The site on this response regulator transcription factor from Rhodobacterales posed a mixed chemical problem. Its helices and strands placed small and aliphatic side chains among histidines and charged residues, so a binder had to cover nonpolar surface while leaving polar groups with partners or access to water.

Target sequence: MTAPTDTAARKVMLVESEDSLAHAMDHLATADGHACARLSPGDRILERVASDHPDLLMLDLAHGDRAQMLDACQSIRRNPALADIRILMLQSRGGRLEERRIRALGADGLVSLPFRLEELRAEMRRLLAEQQPVH

Starting binder, a 121-residue nanobody: QVQLQESGGGLVQPGGSLRLSCAASGRTSGIDSMSWFRQAPGKEREFVATAPWSSGSTFYADSVQGRFTVSRDNAKNTVYLQMNSLKPEDTAVYYCAIPLLIARGWYRNYWGQGTQVTVSS

Computed backbone of the complex, before any changes:
């Protein structure tokens, strides 16, 4: 009879080249009891995702190889074995058209920089809750 | 294996101060940081502060910024949380945590037992 607010521990993978932001993202995920991994600069996103199968992939489009991140997102969506992975993108503030383009590529969530930590936390929680199995 | 032991909790009046300790023992090599979390009755555990061992910044939750201070004693593998200007809202069990490697490149927090802090008249 326990309330359904308890979630199973999940795996959160970060693609973030800014150390201070990566630290904040890591803290938010681990505070909720999740495992966290940050890609090394030499890692290929799709290869790590296919190998480790995170529940949530966070991509900071403002810091790093934007083209590889968008290509990875499309590739994940085209692969049925990976299509359950939730994708949260962070970007510098953009217009409504750019946001629609990012979502059309398969992003499940989007947070604009600069952001408040509670905004990011809420979006991470929403996306991970959406992965709860349907009964 | 690692062991974490929090201490220093207690009952204090609003506006008062407490100093918490978190001592790590056992297998402590490779620890890069220790963090403080708290859990109030009926609420989820929330982040409070981080004290990194190596490079990196001290980081505080907005709700405690300016009132709480972390410090560390590397020789004792101990982190301290100085809590000033305590409010009833700070009432919680306070936990320390360290990130432990659970698979190649994957980390999850290992938690201490917790210490109770109660702020009440």

All structures and outcomes described here were computed, and none was tested experimentally. Residues were numbered sequentially along each chain, not by an antibody scheme. Each candidate carried one binder edit, made on the best design so far.

## Candidate 1: Arg108 to Tyr

Arg108, in the binder's CDR3 loop, rested against Ala35 on a target strand. As for Arg108 to Tyr, the binder ended up with far worse predicted binding than the starting design. No reliable pose emerged, and the contact with alanine did not explain so large a loss.

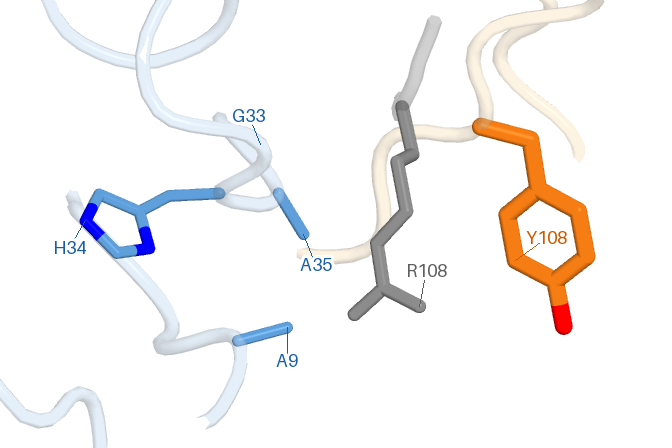
Arg108 (gray) to Tyr (orange), laid onto the earlier pose, with target Ala9, Gly33, His34 and Ala35 in blue. The close-ups each come from a single predicted structure, whose polar contacts are dashed; a bond that most other predictions lack is treated as absent in the text.

## Candidate 2: Trp106 to His

Trp106 of CDR3 lay across target strand residues Lys11, Val12, Met13, Ala35, Cys36 and Ala37, and both touched and hydrogen-bonded to target Asp52. The binder bearing Trp106 to His was predicted to underperform the starting design by a wide margin. Its placement was uncertain. Histidine can donate a hydrogen bond, but its smaller, more polar ring probably could not cover the same surface.

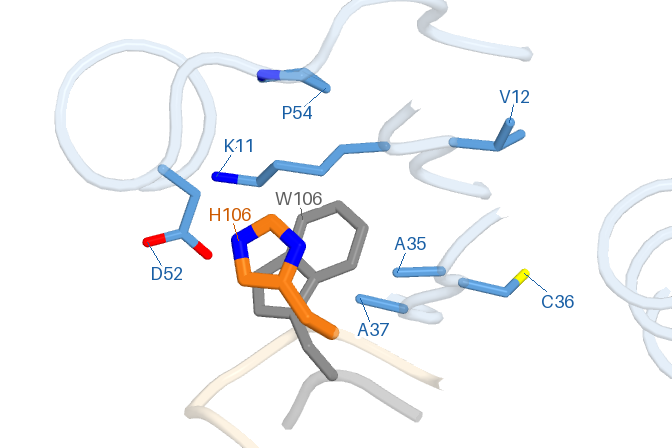
Trp106 to His, laid onto the earlier pose, near target Lys11, Val12, Cys36 and Asp52.

## Candidate 3: Arg108 to His

Histidine replaced binder Arg108, the neighbor of target Ala35. Seemingly, this variant's computed affinity was lower than that of the starting design. Its contacts could not be assigned. Histidine is shorter than arginine and mostly neutral, so lost reach or charge may have mattered.

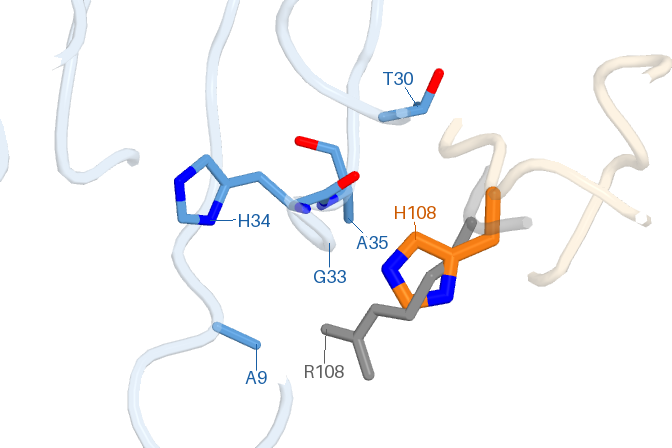
Arg108 to His beside target Thr30, Gly33, His34 and Ala35.

## Candidate 4: Arg108 to Ile

Branched, nonpolar isoleucine replaced the same arginine next to target Ala35. After Arg108 to Ile, the binder was predicted to hold the target more loosely than the starting design did. The complex was poorly defined. A hydrophobic partner for the alanine was apparently not enough.

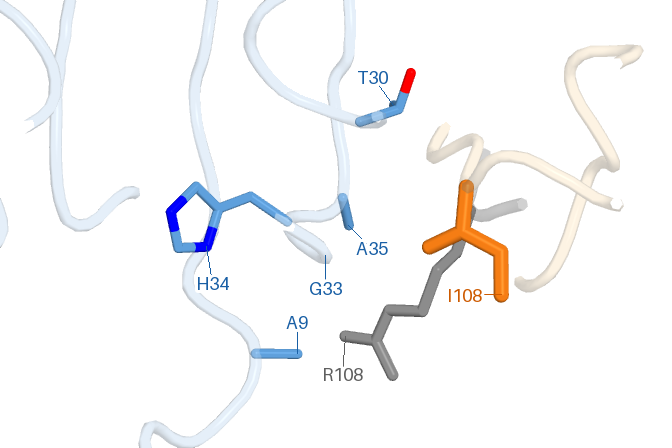
Arg108 to Ile beside target Thr30, Gly33, His34 and Ala35.

## Candidate 5: Gly105 to Trp

Gly105 of CDR3 only grazed target Cys36 and Ala37. Variant Gly105 to Trp behaved in the prediction as a weaker binder than the starting design. It had no dependable pose. The indole may have lacked room, or the loop may have needed glycine's backbone freedom.

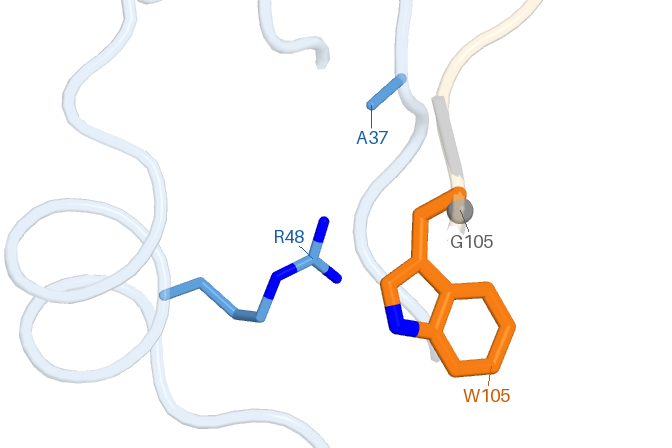
Gly105 to Trp near target Ala37 and Arg48.

## Candidate 6: Gly105 to Phe

Phenylalanine offered a smaller ring where binder Gly105 brushed target Cys36 and Ala37. With Gly105 to Phe, the binder ended up with worse predicted binding than the starting design. Its position was unresolved. Both aromatic results fitted crowding or lost flexibility, without distinguishing them.

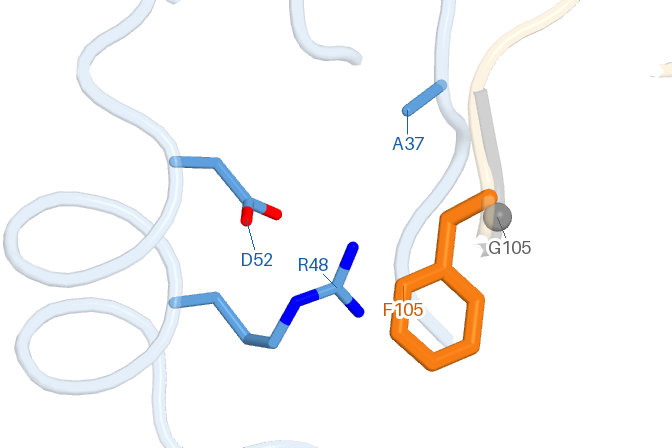
Gly105 to Phe near target Ala37, Arg48 and Asp52.

## Candidate 7: Phe59 to Tyr

Phe59, in CDR2, lay against the target's helical residues Ala24 and Leu117. The binder bearing Phe59 to Tyr outperformed the starting design in predicted binding and became the best design so far. Tyr59 made no persistent target contact in this model, so contacts did not explain the gain. The added hydroxyl may have suited a partly exposed position.

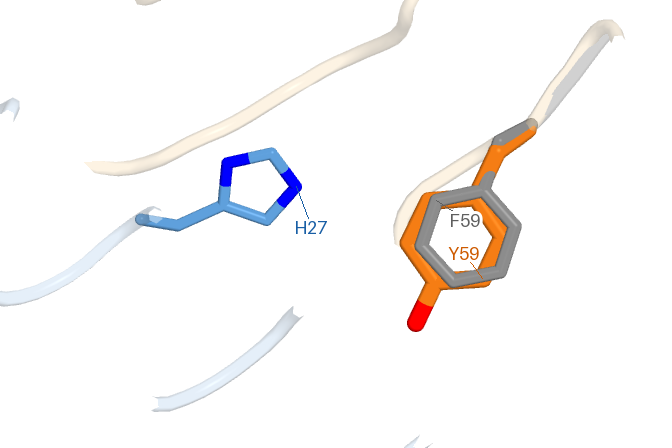
Phe59 to Tyr near target His27, with the old binder laid onto the new pose.

## Candidate 8: Trp106 to Gly

This edit removed the binder side chain that spanned the target strands and hydrogen-bonded to Asp52. The variant's computed affinity appeared far lower than that of the best design so far. No trustworthy complex was obtained, probably because glycine supplied neither the indole's broad face nor its hydrogen bond.

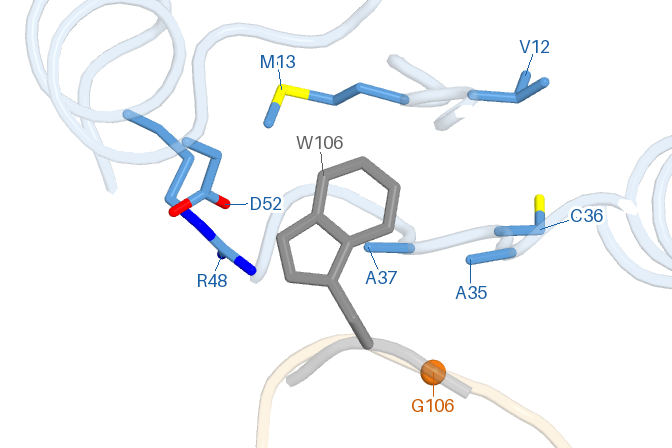
Trp106 to Gly near target Val12, Met13, Cys36 and Asp52.

## Candidate 9: Arg108 to Tyr

In the Tyr59 design, binder Arg108 touched target loop residues Gly33 and His34 as well as Ala35. After Arg108 to Tyr, the binder was expected to hold on far more loosely than the best design so far. It again lacked a credible pose, suggesting that a rigid, neutral ring was a poor substitute for arginine in either background.

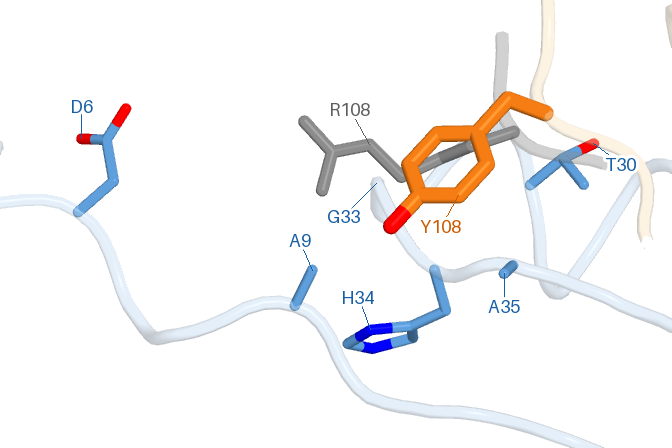
Arg108 to Tyr near target Asp6, Gly33, His34 and Ala35.

## Candidate 10: Ser57 to Gln

Ser57 of CDR2 had no lasting contact with the target. Variant Ser57 to Gln behaved in the model as an improved binder over the best design so far, and the edit was carried forward with Tyr59. Gln57 likewise found no consistent partner, and binder Arg108 lost its contact with target His34. The contacts left the gain unexplained.

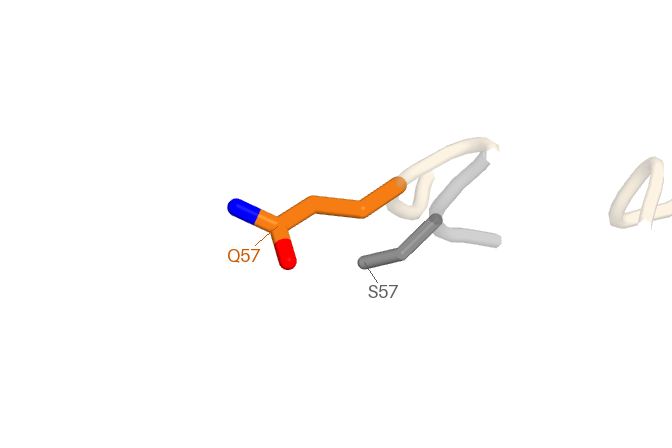
Ser57 to Gln, with the old binder laid onto the new pose and no target residue close enough to draw.

## Candidate 11: Trp106 to Met

Binder Trp106 still covered the target strands and bonded to Asp52. As for Trp106 to Met, predicted binding ended up far worse than for the best design so far. The binder could not be placed reliably. Methionine is nonpolar but lacks a flat ring and a side-chain hydrogen-bond donor, so hydrophobicity alone seemed insufficient.

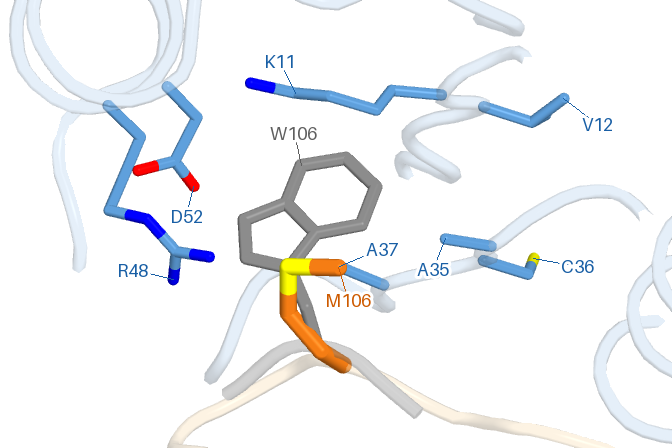
Trp106 to Met near target Lys11, Val12, Cys36 and Asp52.

## Candidate 12: Asn109 to Ser

Asn109 of CDR3 hydrogen-bonded to Thr30 on a target helix. The binder bearing Asn109 to Ser was predicted to outperform the best design so far by a large margin, and the edit joined Gln57 and Tyr59.

Ser109 kept the hydrogen bond and also sat against Thr30, and the pose shifted. In CDR1, binder Asp32 and Ser33 met target His23, and Ser33 hydrogen-bonded to target His27. Binder Phe37 and Phe47 left His27, while binder Glu44 moved away from the like charge of the target's own Asp32. The shorter side chain plausibly let the binder settle more favorably along the helix.

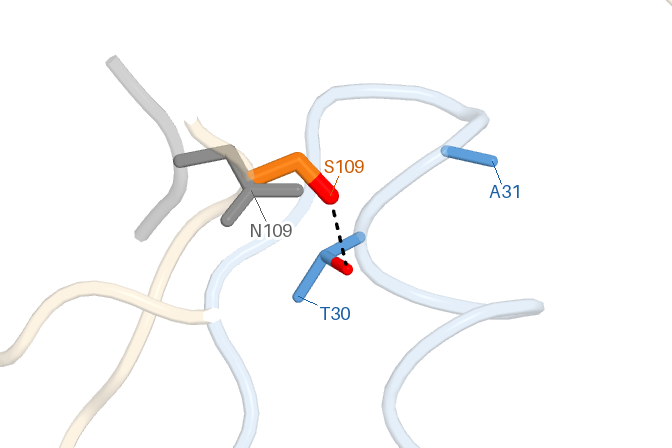
Asn109 to Ser beside target Thr30 and Ala31.

## Candidate 13: Thr50 to Ser

Thr50 of CDR2 leaned on target Ala24. Seemingly, the Thr50 to Ser variant's predicted affinity was about the same as that of the best design so far, and the edit was not kept. Ser50 still touched Ala24, and binder Phe37 regained contact with target His27. The threonine methyl appeared to contribute little.

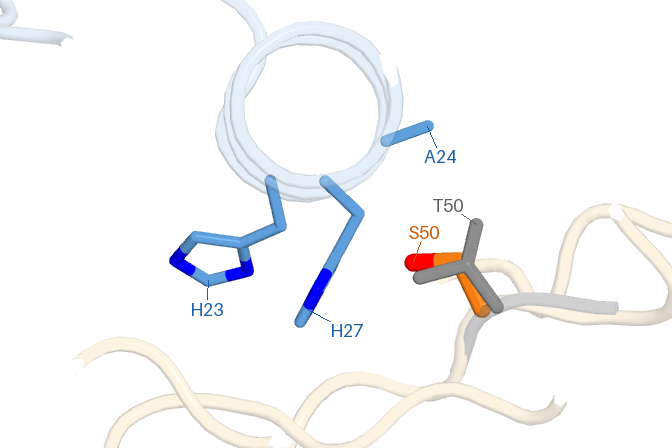
Thr50 to Ser near target His23, Ala24 and His27.

## Candidate 14: Arg108 to Leu

Binder Arg108 remained against target Ala35 in the shifted pose. After Arg108 to Leu, the modelled hold on the target was far looser than that of the best design so far. No clear binding geometry emerged. Like the other replacements here, leucine lacked arginine's long, flexible, charged side chain, which may explain the loss, although Arg108 showed no salt bridge to the target.

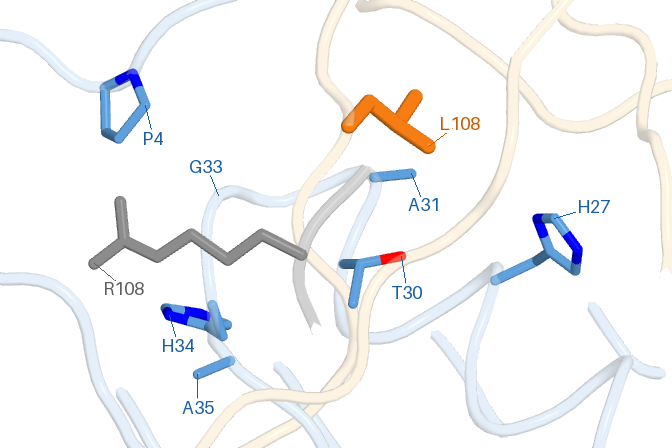
Arg108 to Leu, laid onto the earlier pose, near target Thr30, Gly33, His34 and Ala35.

## Candidate 15: Pro52 to Tyr

Pro52 of CDR2 made only glancing contact with target Ser20 and His23. Variant Pro52 to Tyr was predicted to be a compromised binder relative to the best design so far. Tyr52 touched and hydrogen-bonded to His23, but the pose moved, and binder Asp32 and Ser33 lost their contacts with the target histidines. New contacts from binder Phe37 to target Thr30, and from binder Phe47 and Thr50 to target His27, apparently did not compensate.

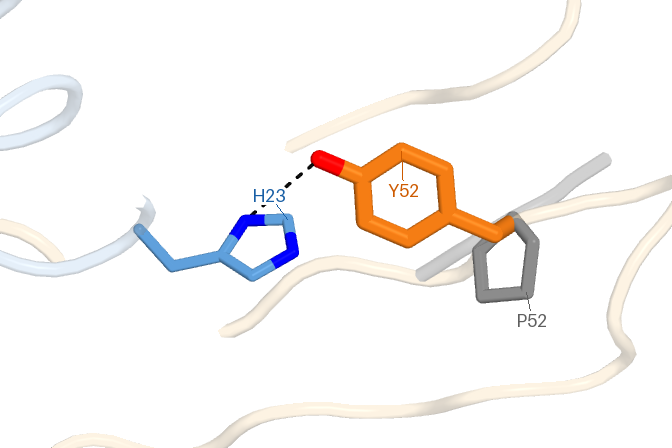
Pro52 to Tyr beside target His23, with the old binder laid onto the new pose.

## Candidate 16: Pro52 to Ile

Isoleucine replaced the same proline, which skimmed target Ser20 and His23. With Pro52 to Ile, the binder ended up with far worse predicted binding than the best design so far. Binder Ile52 and Tyr59 met His23, and binder Phe37 and Phe47 returned to target His27, but the same CDR1 contacts disappeared. Both larger residues probably reached His23 at the expense of CDR1.

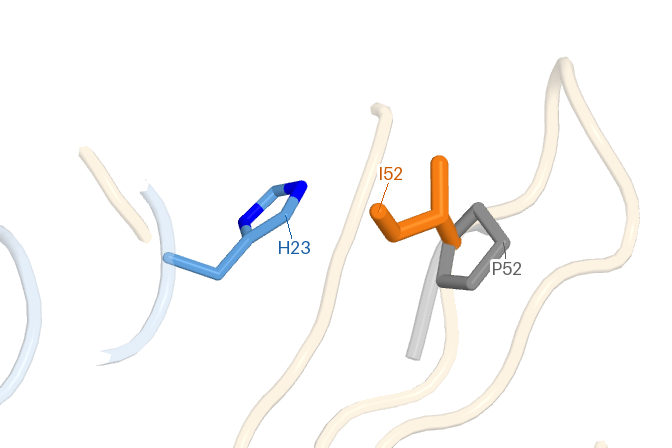
Pro52 to Ile beside target His23, with the old binder laid onto the new pose.

## The best design and the target's preferences

The best design combined Ser57 to Gln, Phe59 to Tyr and Asn109 to Ser. It was predicted to bind far better than the start, with a confidently modelled interface.

Final sequence: QVQLQESGGGLVQPGGSLRLSCAASGRTSGIDSMSWFRQAPGKEREFVATAPWSSGQTYYADSVQGRFTVSRDNAKNTVYLQMNSLKPEDTAVYYCAIPLLIARGWYRSYWGQGTQVTVSS

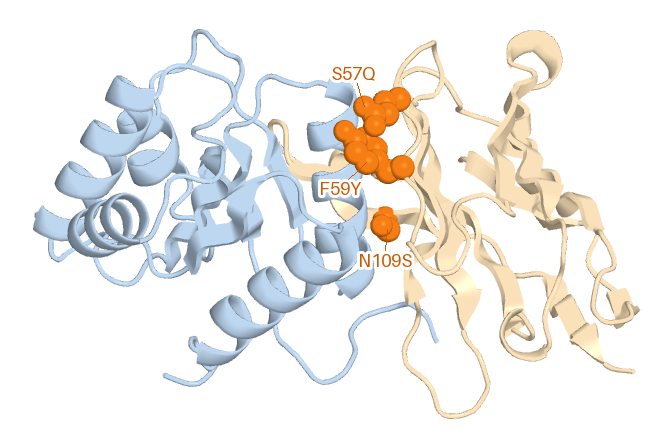
The whole final complex, with the target pale blue, the binder pale orange and the side chains that differ from the start as orange spheres.

The predictions favored a CDR3 anchored on the target's strands. Binder Trp106 supplied a broad aromatic face and a hydrogen bond to target Asp52, which also formed a salt bridge with binder Arg104, while binder Tyr107 paired backbone to backbone with target Cys36. Glycine was preferred at binder position 105, arginine at 108, and a small hydrogen-bonding serine at 109 against target Thr30.

Along the helices, the favored pose gave target His23 and His27 polar partners in binder Asp32, Ser33 and Ser35. Tyrosine was preferred at binder position 59, where it finally lay against target Ser20, Leu21, Ala24 and Leu117, and glutamine at 57, which made a backbone hydrogen bond with Ser20. Threonine and serine served about equally at 50. The binder's framework, never edited, added packing through Phe37, Phe47 and Trp111, and salt bridges from Glu44 and Asp62 to target Arg125 and Arg116, respectively.

The predictions disfavored shrinking binder Trp106, placing ring or branched side chains at 108, adding aromatic bulk at 105, and replacing Pro52 with larger residues that gained a contact with target His23 while costing CDR1 its own.